A binder for this site on translation initiation factor 2 subunit beta had to satisfy several kinds of chemistry at once: a greasy patch near the N-terminus, a helix crowded with carboxylates, and a loop mixing cysteines with polar side chains. Nothing here was measured; every structure and outcome was computed.

Target sequence: MEEYENLLNRAIDQLPPEVFEHKRFKIPKAYSDIQGNRTFIKNFKDVAEDLNRDPQHVLKFLLRELGTAGNLEGSRAILQGKFTHYLINERLEDYVEKYVICHECNRPDTKIIREDRIFILKCAACGAKAPLKPL

Starting binder, an 89-residue minibinder: GKDEKELRKVEKMLRKLFRHNFRLFNAYQYLKERKKRIKKDGGDEKEIEKIEALLEALEPILKAIKKRRKKLFRKREEIWARMAAEKRN

Structure prediction before any mutation:
Amino acid sequence: MEEYENLLNRAIDQLPPEVFEHKRFKIPKAYSDIQGNRTFIKNFKDVAEDLNRDPQHVLKFLLRELGTAGNLEGSRAILQGKFTHYLINERLEDYVEKYVICHECNRPDTKIIREDRIFILKCAACGAKAPLKPL
Amino acid sequence: GKDEKELRKVEKMLRKLFRHNFRLFNAYQYLKERKKRIKKDGGDEKEIEKIEALLEALEPILKAIKKRRKKLFRKREEIWARMAAEKRN
Repeated sequence: MEEYENLLNRAIDQLPPEVFEHKRFKIPKAYSDIQGNRTFIKNFKDVAEDLNRDPQHVLKFLLRELGTAGNLEGSRAILQGKFTHYLINERLEDYVEKYVICHECNRPDTKIIREDRIFILKCAACGAKAPLKPL
Repeated sequence: GKDEKELRKVEKMLRKLFRHNFRLFNAYQYLKERKKRIKKDGGDEKEIEKIEALLEALEPILKAIKKRRKKLFRKREEIWARMAAEKRN
């Protein structure tokens, strides 16, 4: 067994489960319905607001990752194709890892800024700056 | 291509580390804030000691995660740079 797996297992085994229930930041869940050959994310605007991100930026990421087209409609996103609730939320976690959570301090208090021709994830909590892959 | 396969492998590892880090780091921050509030309110010394033991149990794995994520972040950026250079040519 590798040293990492030993450390991970010891930490998980020692902590009472209720400690993991108390989160300052929770990744919002997207709620979706498949209707015909389209998928509707009913609370998409709320998801983007909870992440403090531009809904168009979040949507563009999802469309690219799912290999499809789509658009915003009020508080909803409309995706072409049939996508499960599970898959959409997995891709949303990828967005949070790449574009929301500070890579240095793990706080979500971040914003996307542009310096010159590159996009930067700037953390208000620790001041770290990380380059971002443009969408 | 080779870069796309390598990128997928790196991102799979980063996704796994992110999920471990998200649970464990949030737990760590909660325990630190809990300890701070108990100290401020003049609270139970035994509860503070229990929290400190849990924080000590978390520190080695959090350090290991940070080290592994830092290496993989650099690797992902290197792959992105190679892929960007190939598109210019």

All swaps were in the binder, and each variant was compared with the best so far, the working design.

## Variant 1: positions 20, 29 and 69

The swaps were His20 to Asp, Gln29 to Asp and Arg69 to Ser. His20 had hydrogen-bonded to target Tyr4 and touched Leu8, Gln29 had grazed target Arg107, and Arg69 had hydrogen-bonded to target Asn106. The trio was predicted to enhance affinity and became the working design. Asp20 kept the hydrogen bond, Ser69 made no lasting contact, and Asp29 formed a salt bridge with Arg107, a plausible but unisolated source of the gain.

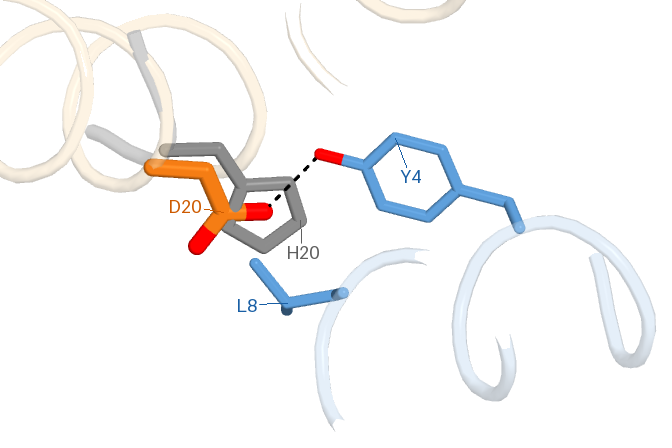
His20 to Asp beside target Tyr4 and Leu8, with the old side chain gray, the new one orange and target residues blue. Dashes in these pictures mark polar contacts in a single prediction; some don't hold up in repeat predictions, and the text doesn't count them.

## Variant 2: position 27

Ala27, on the first helix against target Phe20, went to Asn. For predicted binding, this was harmful. Asn27 reached target Leu15, Val19 and Phe20, but binder Leu24 and Leu31 lost contacts. A larger, polar amide probably fitted this greasy spot poorly.

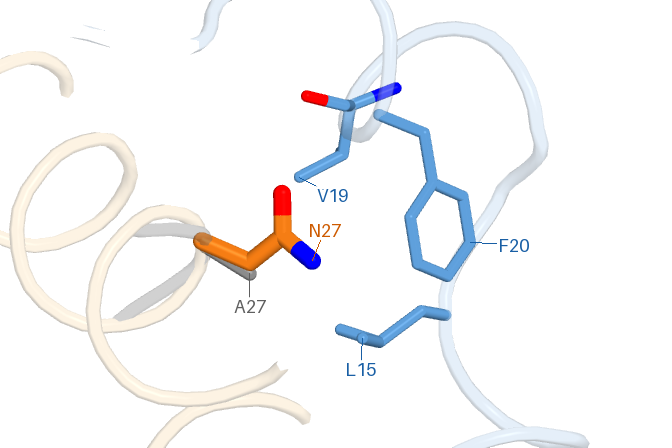
Ala27 to Asn with target Leu15, Val19 and Phe20.

## Variant 3: positions 54, 65 and 68

On the second helix, Leu54 went to Tyr, Ile65 to Leu and Arg68 to Glu. Leu54 had covered target Leu15 and Pro16, while the other two lay against target Tyr4. Computed binding was much weaker. Tyr54 and Leu65 kept their partners, but Glu68 left Tyr4 for target Met1. Putting a carboxylate near the acidic N-terminus may have hurt.

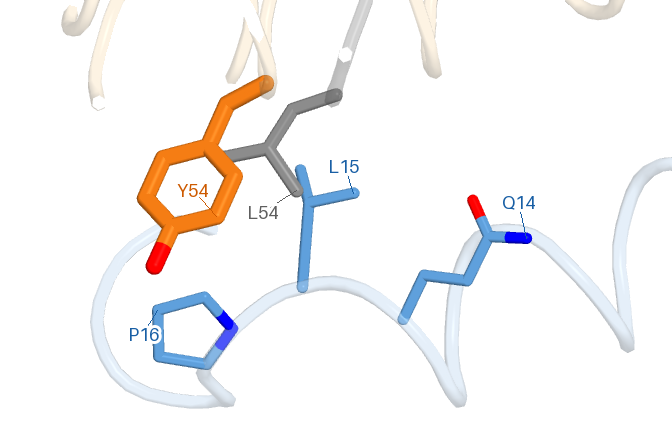
Leu54 to Tyr with target Gln14, Leu15 and Pro16.

## Variant 4: position 76

Arg76, which paired with target Glu97 despite lying near Lys98, went to His. The swap was predicted to reduce affinity. His76 found no stable partner, and binder Phe73 and Trp80 also lost their contacts. Histidine likely lacked the reach and charge that Glu97 called for.

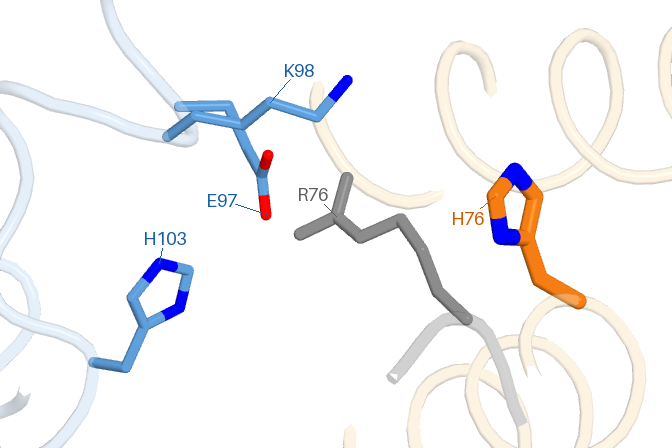
Arg76 to His with target Glu97, Lys98 and His103.

## Variant 5: positions 30, 73 and 76

Tyr30 to His, Phe73 to Leu and Arg76 to Thr replaced residues touching target His22, His103 and Glu97, respectively. In the model, the combination was very harmful to binding. His30 kept His22 and added target Val19, but Leu73 and Thr76 both disengaged, consistent with that end of the helix needing larger side chains.

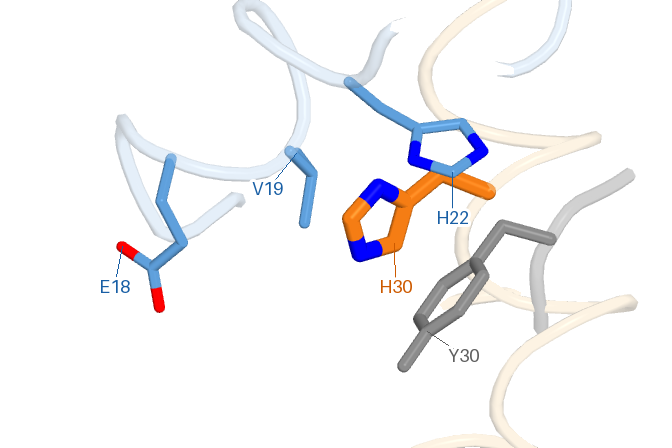
Tyr30 to His with target Glu18, Val19 and His22.

## Variant 6: positions 20, 57 and 73

This variant combined Asp20 to Leu, Ala57 to Asp and Phe73 to Asn. The old residues had hydrogen-bonded to target Tyr4, touched Gln14 and leaned on His103, respectively. Computed binding was far weaker. No reliable bound arrangement emerged, so contacts could not explain the loss, although leucine could not have supplied Asp20's hydrogen bond.

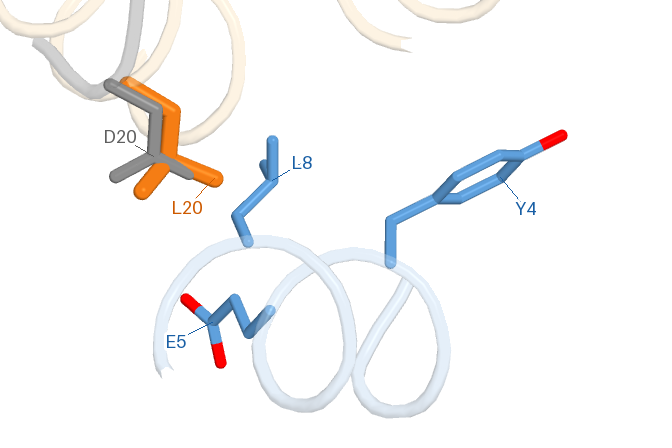
Asp20 to Leu with target Tyr4, Glu5 and Leu8.

## Variant 7: position 18

Phe18, nestled against target Ile27, Glu97 and Ile101, went to Arg. This was predicted to reduce affinity sharply. Arg18 turned toward target Glu93 and paired with Asp94, while binder Glu11, Arg15 and Arg19 each lost a salt bridge, though Arg15 found another. The new charge apparently abandoned the hydrophobic site and competed with its neighbors.

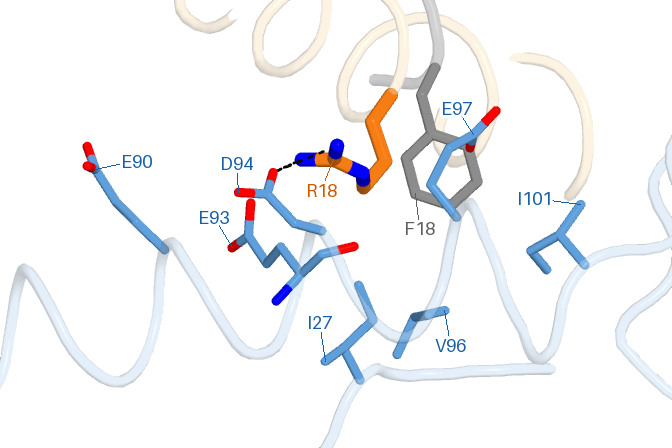
Phe18 to Arg with target Ile27, Glu93, Asp94, Glu97 and Ile101.

## Variant 8: positions 15, 68 and 73

The swaps were Arg15 to His, Arg68 to Leu and Phe73 to Asn. Arg15 had paired with target Asp94, Arg68 had rested on Tyr4, and Phe73 on His103. Predicted binding suffered badly. His15 hydrogen-bonded to target Glu93 and Asp94 and Leu68 stayed on Tyr4, but Asn73 lost contact. Salt bridges from binder Glu11, Arg19 and Arg76 vanished too, suggesting a broadly loosened charge network.

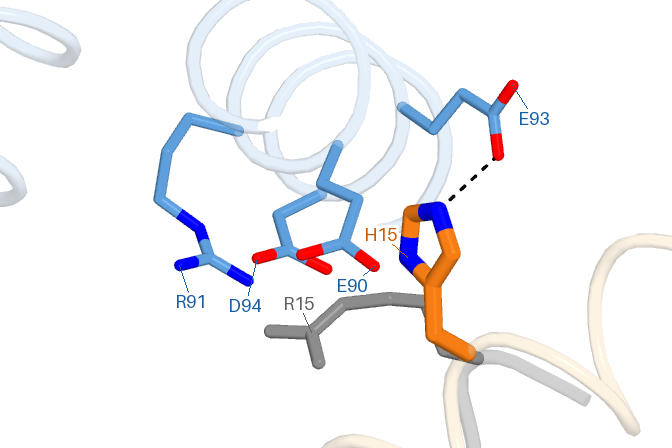
Arg15 to His with target Glu90, Arg91, Glu93 and Asp94.

## Variant 9: position 18

Phe18 went to Lys, removing the ring from target Ile27, Glu97 and Ile101. Computed binding was weaker. The binder shifted, and Lys18 ended up against target Cys105 and Asn106. Like arginine, this long cation seemed unable to settle beside the two isoleucines.

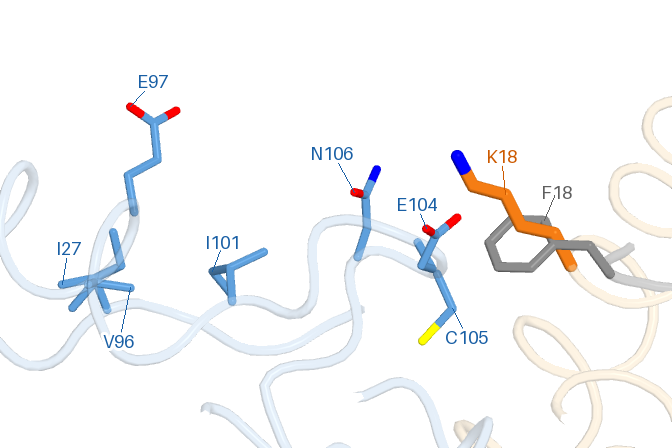
Phe18 to Lys with target Ile27, Glu97, Ile101, Cys105 and Asn106.

## Variant 10: position 73

Phe73, lying against target His103, went to Trp. This was predicted to leave affinity about the same, so the phenylalanine stayed. Trp73 kept His103 and hydrogen-bonded to target Glu97. The extra bond may only have repaid the cost of shedding water.

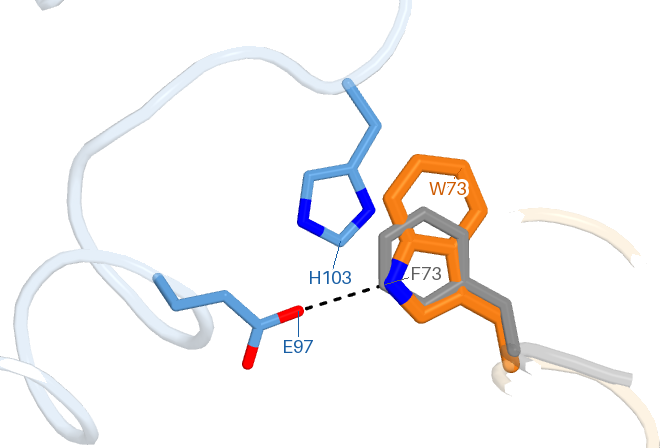
Phe73 to Trp with target Glu97 and His103.

## Variant 11: positions 15, 25 and 65

Arg15 to Tyr, Phe25 to Gly and Ile65 to Val changed residues contacting target Asp94, Asn106 and Tyr4, respectively. For modelled binding, the set was very harmful. It gave no trustworthy complex to inspect. Lost charge, lost bulk and a helix-destabilizing glycine could all have contributed.

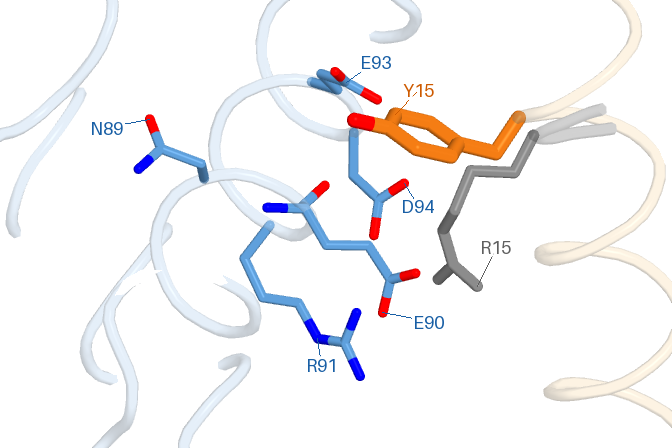
Arg15 to Tyr, laid onto the earlier design's pose, with target Glu90, Arg91, Glu93 and Asp94.

## Variant 12: position 66

Lys66, which only brushed target Glu104, went to Ile. Computed binding was tighter, and this became the working design. Ile66 sat against target Cys105 and Asn106, and binder Asn21 gained a hydrogen bond to the Asn106 backbone. A compact hydrophobe likely covered this loop better than a mobile lysine, outweighing the salt bridges lost from binder Lys16 and Arg19.

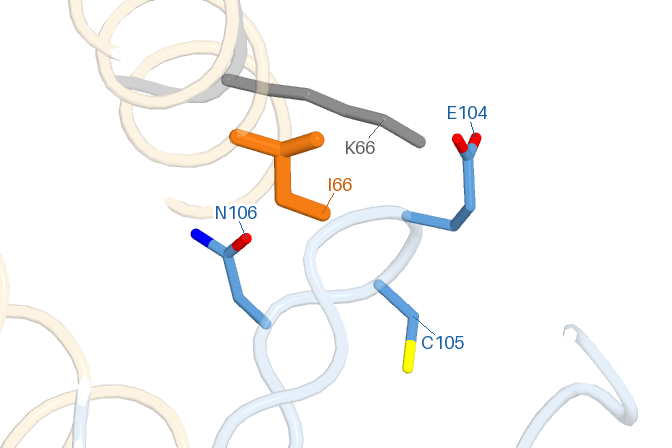
Lys66 to Ile with target Glu104, Cys105 and Asn106.

## Variant 13: positions 24, 68 and 73

Leu24 went to Ile, Arg68 to Glu and Phe73 to Arg. They had touched target Leu8, Tyr4 and His103, respectively. The combination was predicted to reduce affinity greatly. Ile24 stayed on Leu8, and Arg73 kept His103 while bonding to target Glu97 and Asn106. Glu68 again traded Tyr4 for Met1, making it the likeliest culprit.

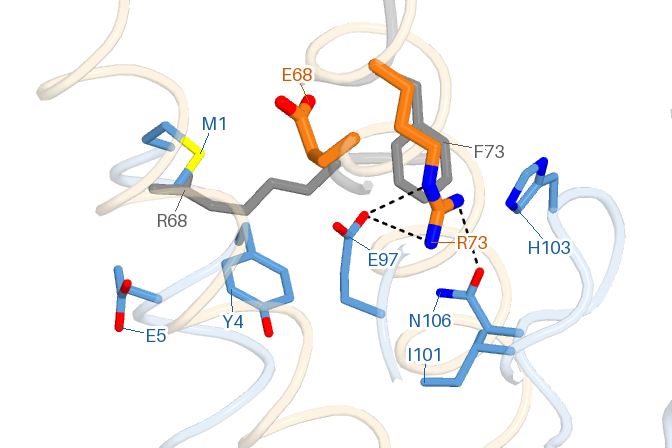
Phe73 to Arg and Arg68 to Glu with target Met1, Tyr4, Glu97, His103 and Asn106.

## Variant 14: positions 18, 22 and 73

The swaps were Phe18 to Thr, Phe22 to Ile and Phe73 to Arg. Phe18 had been touching target Glu97, Ile101 and Asn106; Phe22, target Phe25, Ile27 and Ile101; and Phe73, target His103. For predicted binding, the set was beneficial, and all three were carried forward.

Thr18 kept only Glu97, and Ile22 held target Phe25 and Ile27. Arg73 formed a salt bridge with Glu97 and hydrogen bonds to Asn106 and the His103 backbone. That network looked valuable, but arginine was never tried alone here. Position 18 evidently could do without a ring in this setting.

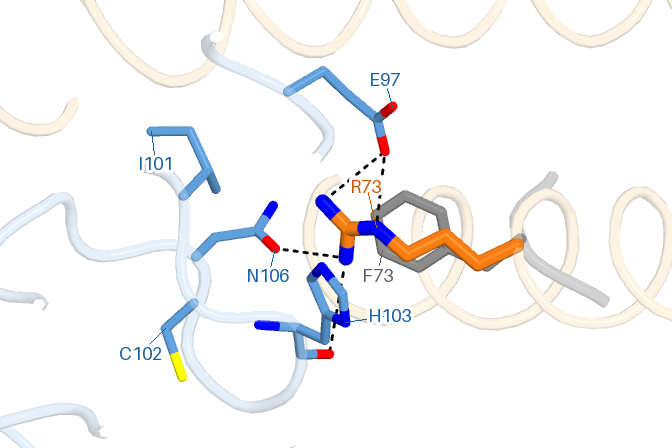
Phe73 to Arg with target Glu97, Ile101, Cys102, His103 and Asn106.

## Variant 15: positions 23, 57 and 65

Arg23 went to Phe, Ala57 to Ile and Ile65 to Leu. Arg23 had lain on target Ile12 and Phe20, Ala57 had skimmed Gln14, and Ile65 had touched Tyr4. Computed binding was essentially unaltered, and the swaps were not kept. Phe23 and Leu65 retained their partners and Ile57 added target Ala11, but binder Ile61 lost Tyr4 and Leu8, perhaps canceling any gain.

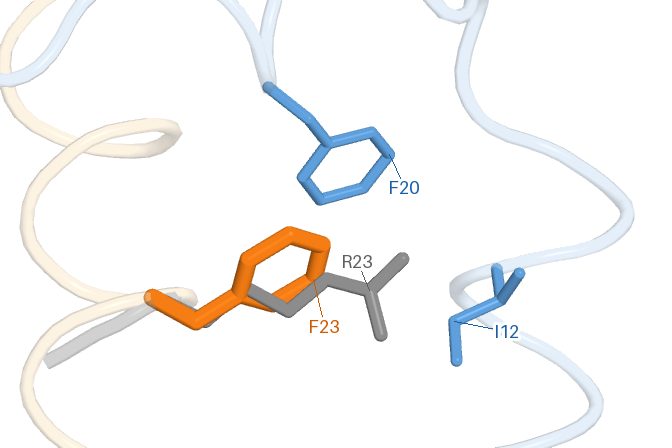
Arg23 to Phe with target Ile12 and Phe20.

## Variant 16: position 24

Leu24, against target Leu8, went to Ile. This was predicted to roughly preserve affinity, and the leucine stayed. Ile24 made the same contact, so either isomer seemed adequate, which pointed further toward Glu68 as the problem in variant 13.

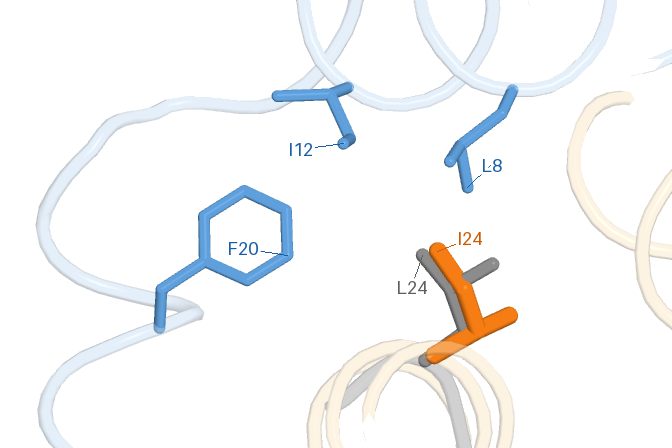
Leu24 to Ile with target Leu8, Ile12 and Phe20.

## Variant 17: position 57

Ala57, at the fringe of target Gln14, went to Thr. For predicted binding, this was inconsequential, and it was not adopted. Thr57 touched target Ala11 and hydrogen-bonded to Gln14, a bond probably worth little so close to solvent.

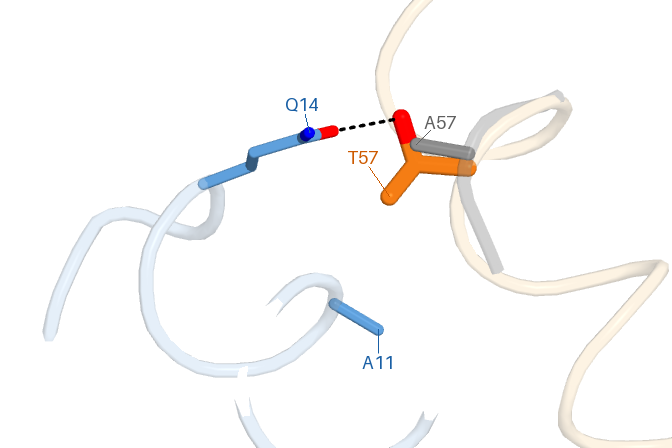
Ala57 to Thr with target Ala11 and Gln14.

## What the predictions favor

The best design overall was variant 14, carrying Thr18, Asp20, Ile22, Asp29, Ile66, Ser69 and Arg73. It had a confidently modelled interface and was predicted to bind far better than the start.

Final binder: GKDEKELRKVEKMLRKLTRDNIRLFNAYDYLKERKKRIKKDGGDEKEIEKIEALLEALEPILKAIIKRSKKLRRKREEIWARMAAEKRN

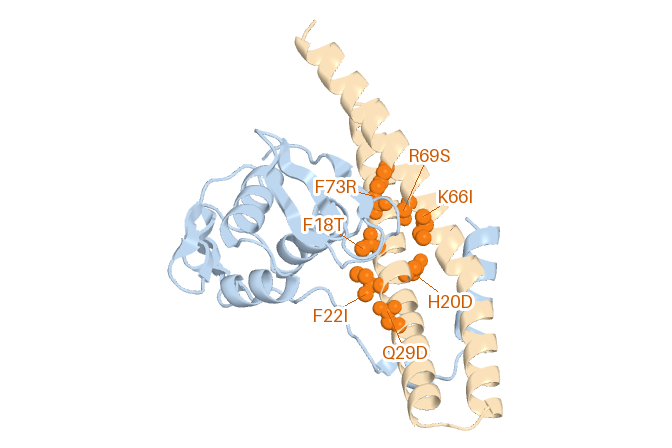
The final complex, with the target pale blue, the binder pale orange and side chains differing from the start as orange spheres.

The predictions favored covering the target's greasy N-terminal region with binder Leu17, Leu24, Leu54, Leu58, Ile61 and Ile65, with a small Ala27 against target Phe20 and Asp20 hydrogen-bonding to Tyr4. Facing the acidic helix, they favored long cations at binder positions 15, 19, 73 and 76, with the clearest evidence at 76. Along the target's cysteine-bearing loop, the preferred design placed a hydrophobe at binder position 66 and an acid at 29, opposite Arg107.

The predictions disfavored long cations at binder position 18, an amide at 27 and shorter replacements for Arg76. Less certainly, because these swaps came with others, they argued against an acid at 68 and Leu or Asn at 73. Extra hydrogen bonds alone, as at 57 or from Trp73, brought no predicted gain.